# Mutating a minibinder against a Streptomyces RNase A-like protein

Target, an RNase A-like domain-containing protein from Streptomyces: MASRRTWACRPPTFRAESARAESFGARALTDFKNDPLYTVAGDDESNHKYPIDLANQEGILGSHVVDQHAGKTDEQLEHRLRNQQIVRPTGIRPEAVSAFGSLAGAQRYTQAALDEPNNQRKIDNWLAGNPGPNSSRSLILTTNDVVGRSWDRGATAARDVTNVWVVLRPNPGSHPPFVVLTSMPTDKTQHP

Starting binder, 64 residues: GLSPEERAEYERLMAELNAENARLMAEYDDLFANGGSREEYLDWRERLGAFHDRYDRLVARFQQ

This is the structural model for those sequences.
Amino acid sequence: MASRRTWACRPPTFRAESARAESFGARALTDFKNDPLYTVAGDDESNHKYPIDLANQEGILGSHVVDQHAGKTDEQLEHRLRNQQIVRPTGIRPEAVSAFGSLAGAQRYTQAALDEPNNQRKIDNWLAGNPGPNSSRSLILTTNDVVGRSWDRGATAARDVTNVWVVLRPNPGSHPPFVVLTSMPTDKTQHP
Amino acid sequence: GLSPEERAEYERLMAELNAENARLMAEYDDLFANGGSREEYLDWRERLGAFHDRYDRLVARFQQ
């Protein structure tokens, strides 16, 4: 697809927080990769069973971790809640929005979720079933760190959260044979 | 081990969950390809989370 500078003319279609005439994801990725604190390209991928590079996979099969969940300020999270409202009988959605403090944090904690042994067993079992293109797998990482910030609807401030929710989508033929569809800080815990 | 009856029930329920997963992912592909709003994405994401919560509870129920 030839690039069009408005989201209305491009798939994929998650509208930016502000109107832009430029390609949304490409500029953000360039800015992060030129940041002297960005360390993802320096990591040795051979140290991980399931190595990922969030910046390199952004946009593949709907992946939008960088665009949606990396480097958002508290003000951007609140602005998103005010501008993104879906009324339901049970309340106004979304109930919360969250982000890692930086692309480096998103990369570090998402990779940590893929490195965690119980999550690796979940991934192994899922991949052993040869999942079709409409499959997905959800993972939770619990940490002792502040992973990011979350703003609950109705709250007067963002709050620290310590866990990561990761969703994977199959990408047969690649290594690893999936993409990270989304990843975000959360207070969700694993189910029993 | 599951009994034959438990295994059959687990497989039936898992087939239903896999069909729901496929519908959710096809919906996401439609949103991604055809100009869905951020509100629609966030609603879908909540439904996907609820689906995965149910999936994990089913697996846990039959692994006792």

The binder presents two helices. Helix 1 meets the target loops around Gly62 and Asn134, along with the target's Arg169. Helix 2 runs from the target's Gln84–Pro94 loop across strand residues including Arg137, Trp165 and Met184.

All structures and binding effects here are computed predictions, not measurements. Each candidate is made from, and compared with, the current lead, initially the starting binder.

## 1. Leu31Met/Phe32Met/Phe51Leu

Binder Phe32 rests against target Gly62 and His64, while Leu31 and Phe51 make no consistent contact. Do these mutations improve affinity?

Result: No, predicted affinity drops sharply, and no reliable pose emerges. All three positions stay hydrophobic, and the contacts do not explain the loss.

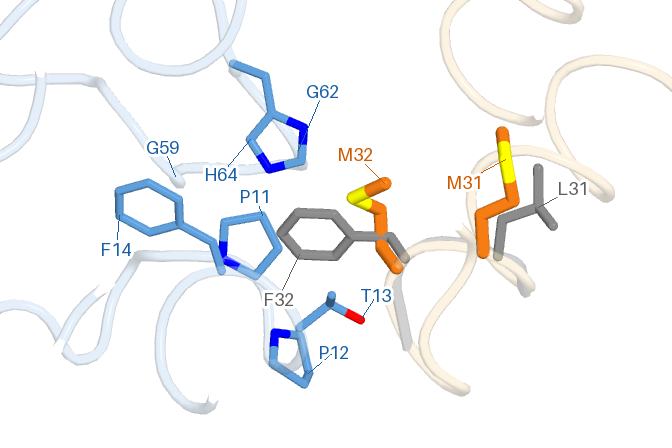
Phe32Met and Leu31Met near target Phe14, Gly62 and His64, with old side chains gray, new ones orange and target residues blue. Dashes in these pictures mark polar contacts in a single prediction; the description keeps to bonds found in a majority of the models.

## 2. Phe32Met/Asp43Ser

Binder Phe32 touches target Gly62 and His64, and Asp43, on helix 2, forms a salt bridge with target Arg88. Is binding impaired by this pair?

Result: Yes, modelled binding is severely impaired, and the binder's placement is uncertain. Serine is short and neutral, so losing the salt bridge is a plausible cause.

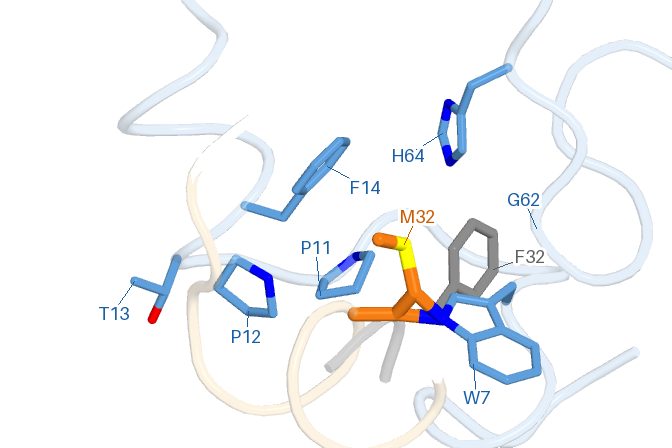
Phe32Met near target Phe14, Gly62 and His64.

## 3. Leu31Met/Phe32Met/Gln63Glu

Of these binder residues, only Phe32 consistently meets the target, at Gly62 and His64. Does this combination raise, lower or preserve binding?

Result: It raises predicted binding greatly, and this candidate becomes the current lead. Met32 lies against target Leu61 and Gly62, while Met31 and Glu63, in the binder's tail, have no regular partner.

The pose shifts. Binder Leu42 reaches target Ile86, Asp53 meets target Gln190, and the Gly49 backbone hydrogen-bonds to target His191. Binder Glu39 leaves target Gln84, and Arg38 loses its hydrogen bond to target Gln68 but escapes the like charge of target Arg80. Flexible methionine may permit this seating, but both methionines were also in candidate 1, so any benefit depends on the accompanying mutations.

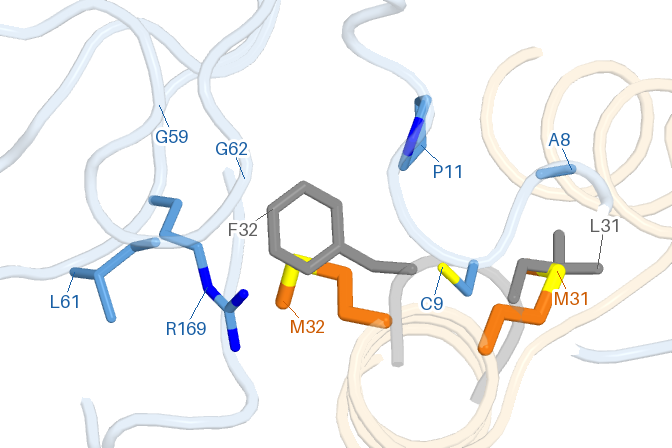
Phe32Met and Leu31Met near target Leu61 and Gly62.

## 4. Gly36Leu/Asp53Tyr

Gly36, in the loop between the binder's helices, grazes target Ala8. Binder Asp53 sits against target Gln190 and hydrogen-bonds to the backbone and side chain of target His191. Should this candidate bind worse than the current lead?

Result: Yes, it is expected to bind far worse, with no dependable pose. Tyrosine may be too bulky to reproduce aspartate's hydrogen bonds, and leucine may strain the loop.

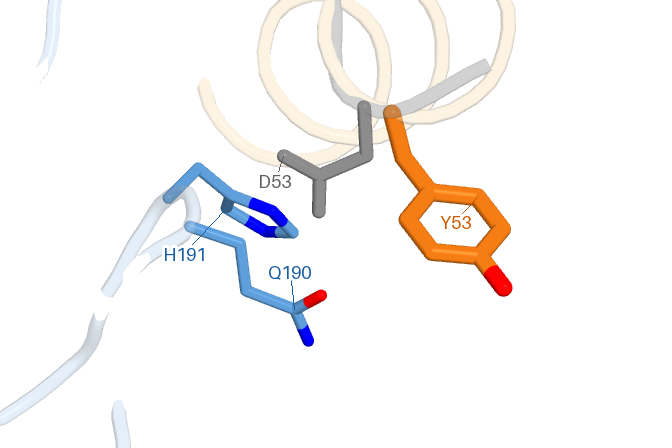
Asp53Tyr overlaid on the lead's pose, beside target Gln190 and His191.

## 5. Met25Gln/Asp29Gln/Glu46Phe

Binder Met25 nestles against target Asn134, Ser135, Ser136 and Arg169. Asp29 pairs with target Arg169, and Glu46 with target Arg93. Does this candidate hold onto the target as well as before?

Result: No, its predicted hold is much weaker, and its position is unresolved. Neither salt bridge can survive, and polar glutamine may pack less well than methionine. Any of these could contribute.

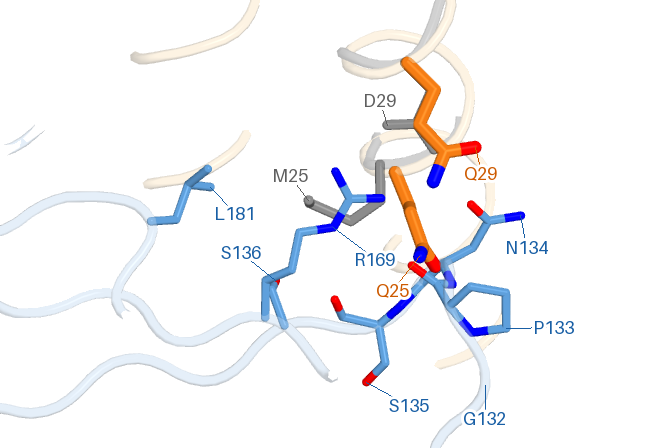
Met25Gln and Asp29Gln overlaid on the lead's pose, near target Asn134 and Arg169.

## 6. Met32Tyr/Arg38Tyr/Gly49Leu

Binder Met32 touches target Leu61 and Gly62. Arg38 hydrogen-bonds to the backbone of target Asn83, and Gly49 uses its own backbone to bond to target His191. What do these mutations do to binding?

Result: They strongly impair computed binding. Tyr32 meets target Cys9 and Gly62, Tyr38 hydrogen-bonds to target Gln68 and Arg80, and Leu49 contacts target Trp165 and Lys188. However, the pose shifts: binder Leu42 trades target Ile86 for Pro94, and Asp53 loses target Gln190 and the His191 backbone. The added bulk probably displaces helix 2, costing more than the new contacts return.

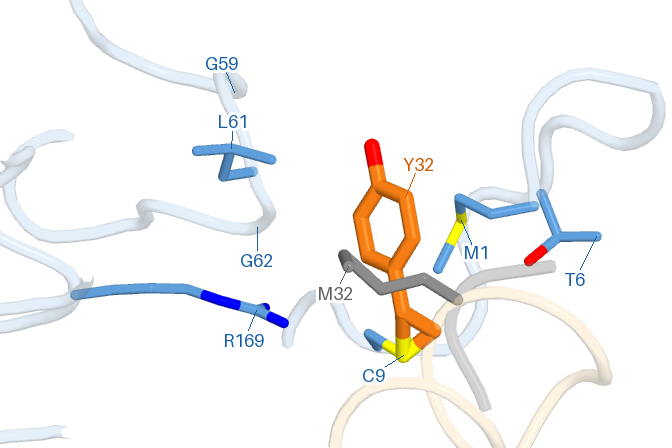
Met32Tyr near target Cys9, Leu61 and Gly62.

## 7. Asp29Asn/Gly36Pro/Glu46Asn

Binder Asp29 and Glu46 form salt bridges with target Arg169 and Arg93, respectively, and Gly36 brushes target Ala8. Do these mutations improve affinity?

Result: No, predicted affinity falls steeply, without a credible pose. Asn29 keeps aspartate's size but lacks its charge, and proline may distort the loop. The part played by Asn46 cannot be separated here.

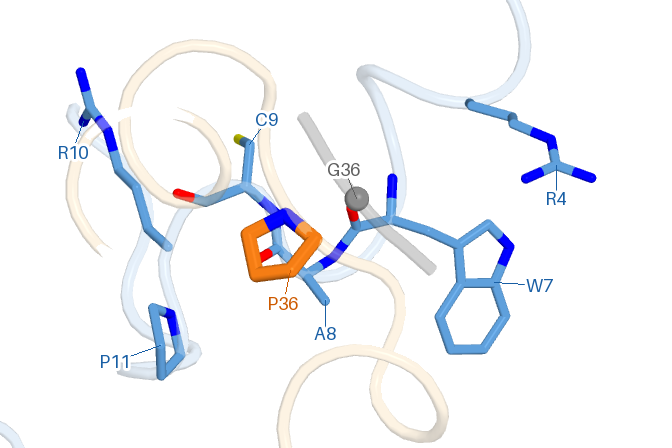
Gly36Pro overlaid on the lead's pose, near target Trp7 and Ala8.

## 8. Met25Tyr/Met31Tyr

Binder Met25 fits against the target's Asn134–Ser136 loop and Arg169, while Met31 has no regular contact. Is binding impaired by the two tyrosines?

Result: Yes, modelled binding is heavily impaired, and no clear pose is found. A rigid ring may not fit where Met25 can bend, though Tyr31 could also contribute.

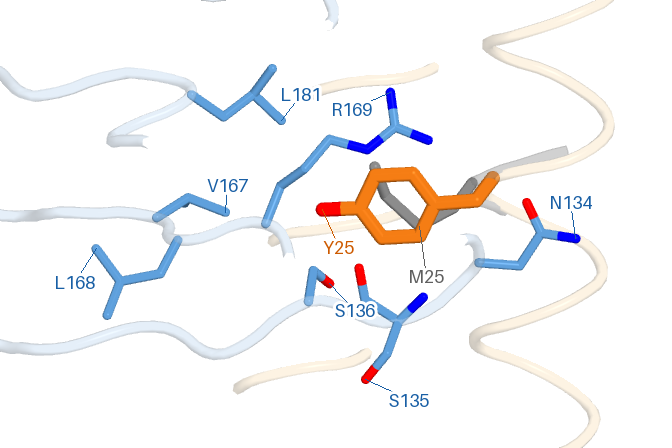
Met25Tyr overlaid on the lead's pose, near target Asn134, Ser136 and Arg169.

## 9. Met25Ser/Asp56Asn

Binder Met25 lies along the target's Asn134–Ser136 loop, and Asp56 forms salt bridges with target Lys122 and Arg137. Does this pair raise, lower or preserve binding?

Result: It lowers predicted binding greatly, leaving the pose uncertain. Small serine probably leaves a gap, and neutral asparagine cannot balance the two positive partners. Either could account for the loss.

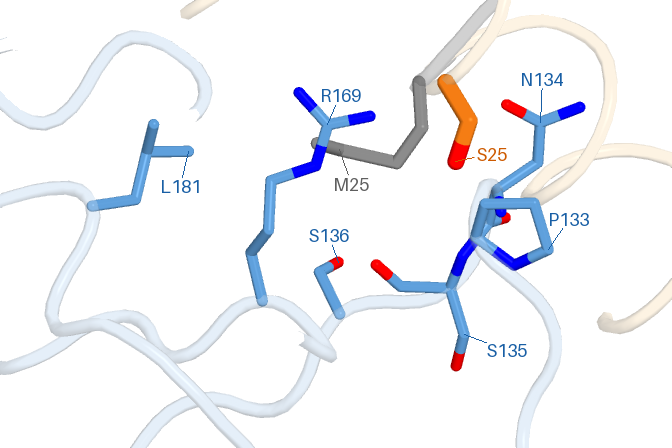
Met25Ser overlaid on the lead's pose, near target Asn134, Ser135 and Arg169.

## 10. Asn21Thr/Gly35Phe

Binder Asn21, on helix 1, hydrogen-bonds to target Ser135 and Ser136. Gly35, in the binder's loop, makes no lasting contact. Should this candidate bind worse than the current lead?

Result: Yes, it is expected to bind far worse and cannot be placed reliably. Threonine may lack the reach to replace the amide's hydrogen bonds, or phenylalanine may disturb the turn.

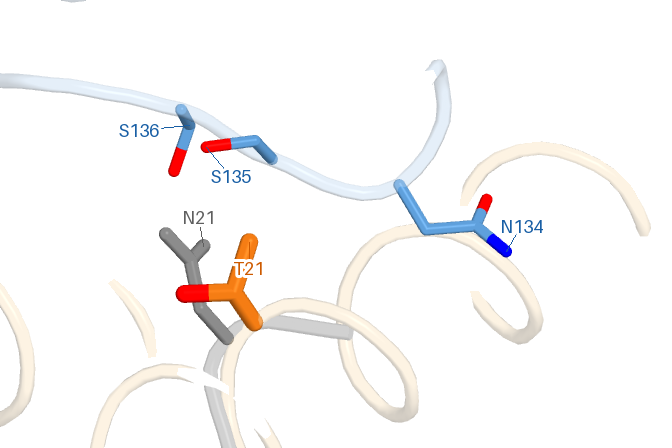
Asn21Thr overlaid on the lead's pose, beside target Asn134, Ser135 and Ser136.

## 11. Glu16Arg/Phe51Leu

Neither Glu16 on binder helix 1 nor Phe51 on helix 2 consistently touches the target. Does this candidate hold on as well as before?

Result: Yes, and its predicted hold is even better, making it the current lead. Neither new side chain engages the target, but binder Arg45 gains contact with target Trp165, and His52 gains a hydrogen bond to target Ser138. The effect is probably indirect, perhaps through helix packing or charge. Phe51Leu also appeared in candidate 1, so it is not helpful in every combination.

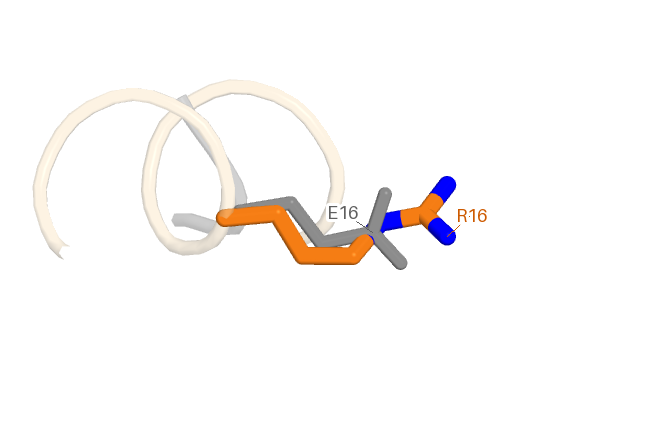
Glu16Arg, with no target residue close enough to be drawn.

## 12. Tyr28Phe/Asp29Glu/Glu46Lys

Binder Tyr28 leans on target Leu181 and hydrogen-bonds to target His64 and the Gly62 backbone. Asp29 and Glu46 pair with target Arg169 and Arg93. What do these mutations do to binding?

Result: They severely impair computed binding, and no convincing pose remains. Phe28 lacks the hydrogen-bonding hydroxyl, Glu29 may overshoot its partner, and Lys46 would probably repel target Arg93. Their separate costs are unknown.

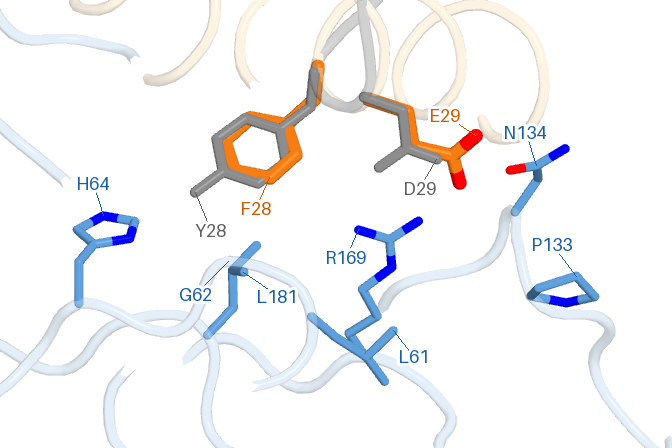
Tyr28Phe and Asp29Glu overlaid on the lead's pose, near target Gly62, His64 and Arg169.

## 13. Glu46Leu/Asp56Tyr

Binder Glu46 pairs with target Arg93, and Asp56 with target Lys122 and Arg137. Do these mutations improve affinity?

Result: No, predicted affinity drops sharply, with no trustworthy placement. Bulky, uncharged side chains probably suit this positive surface poorly.

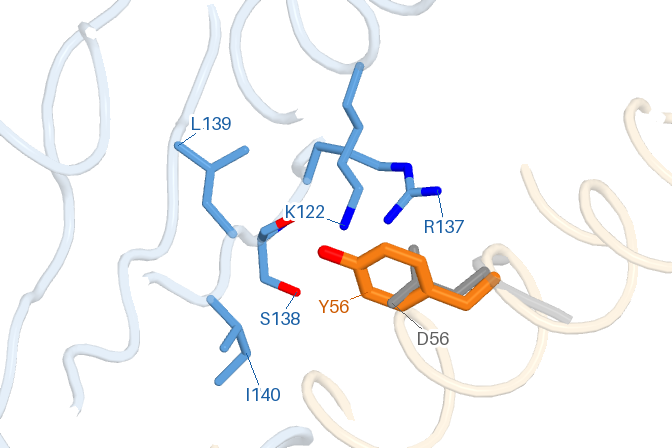
Asp56Tyr overlaid on the lead's pose, near target Lys122 and Arg137.

## 14. Glu46Asn/Val59Ile

Binder Glu46 forms a salt bridge with target Arg93, while Val59, late in helix 2, has no regular partner. Is binding impaired by this pair?

Result: No, modelled binding is roughly preserved, and the current lead is kept. Asn46 hydrogen-bonds to target Arg93 and His191, Ile59 skims target Arg137, and binder Leu42 gains contact with target Pro94. Hydrogen bonds apparently can replace this salt bridge, which suggests that candidate 7 suffered mainly from Asp29Asn or Gly36Pro.

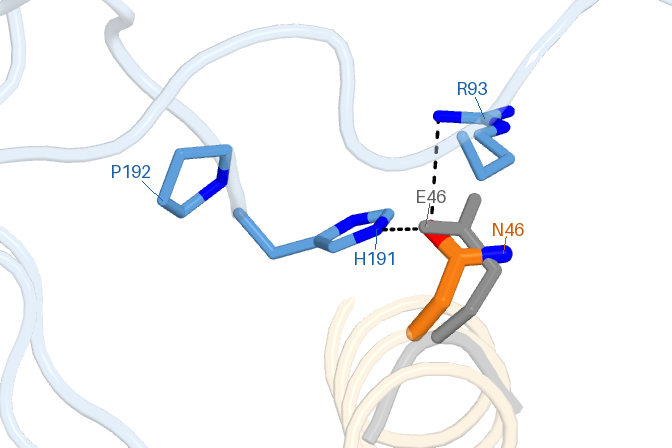
Glu46Asn near target Arg93, His191 and Pro192.

## 15. Asp29Tyr/Tyr41Arg

Binder Asp29 pairs with target Arg169. Tyr41, on helix 2, rests against target Phe14 and His64, hydrogen-bonding to the latter. Do these mutations raise, lower or preserve binding?

Result: They lower predicted binding greatly. The binder adopts a different pose, in which neither new residue keeps a steady contact. Losing both the salt bridge and the aromatic packing probably removes an anchor from each helix.

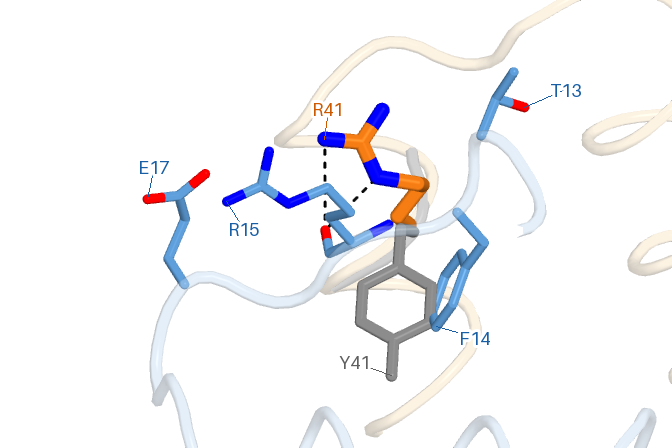
Tyr41Arg near target Phe14 and Arg15, with the earlier binder overlaid on the candidate's pose.

## 16. Ala33Ser/Asp43Glu

Binder Ala33, on helix 1, makes no consistent contact, and Asp43 pairs with target Arg88. Should this candidate bind worse than the current lead?

Result: No, it is expected to bind about the same, and the current lead stays. Ser33 finds no partner, while Glu43 retains the salt bridge. Together with candidate 2, this suggests that charge matters more than length at position 43.

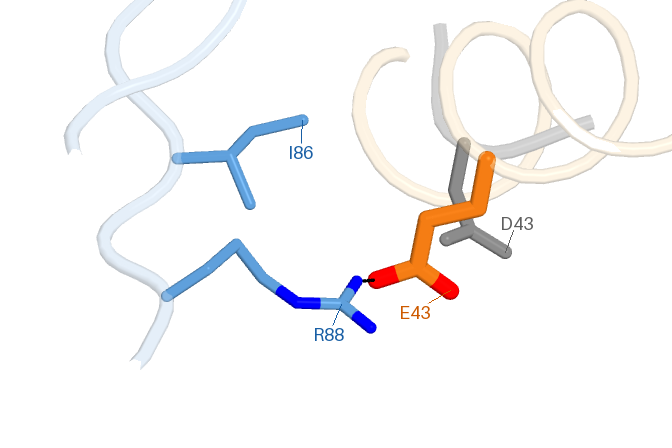
Asp43Glu near target Ile86 and Arg88.

## The best design

Candidate 11 is best overall. It carries Glu16Arg/Leu31Met/Phe32Met/Phe51Leu/Gln63Glu and is predicted to bind far better than the starting binder, with a confidently modelled interface.

Final sequence: GLSPEERAEYERLMARLNAENARLMAEYDDMMANGGSREEYLDWRERLGALHDRYDRLVARFEQ

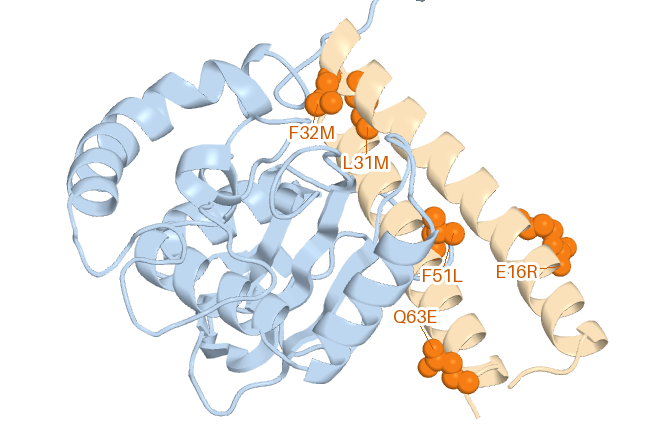
The final complex, with the target pale blue, the binder pale orange and side chains that differ from the start as orange spheres.

## What this target wants

The predictions favor acidic binder residues facing the target's positive charges: Asp29 at Arg169, Asp56 at Lys122 and Arg137, and aspartate or glutamate at position 43 beside Arg88. Position 46, facing target Arg93, appears to accept either glutamate or hydrogen-bonding asparagine.

They also favor flexible methionines at binder positions 25 and 32 against the target's loops, and tyrosines at 28 and 41, which combine packing with hydrogen bonds to target His64. Polar Asn21 and His52 bond to the target's serines, Asp53 bonds to target His191, and Leu42 and Arg45 cover target Ile86 and Trp165.

The predictions disfavor combinations that neutralize binder positions 29, 43 or 56, replace Met25, put hydrophobic or positive residues at 46, add bulk at 49 or 53, or replace the loop glycines. Because every candidate combines mutations, each of these single-position preferences remains an inference.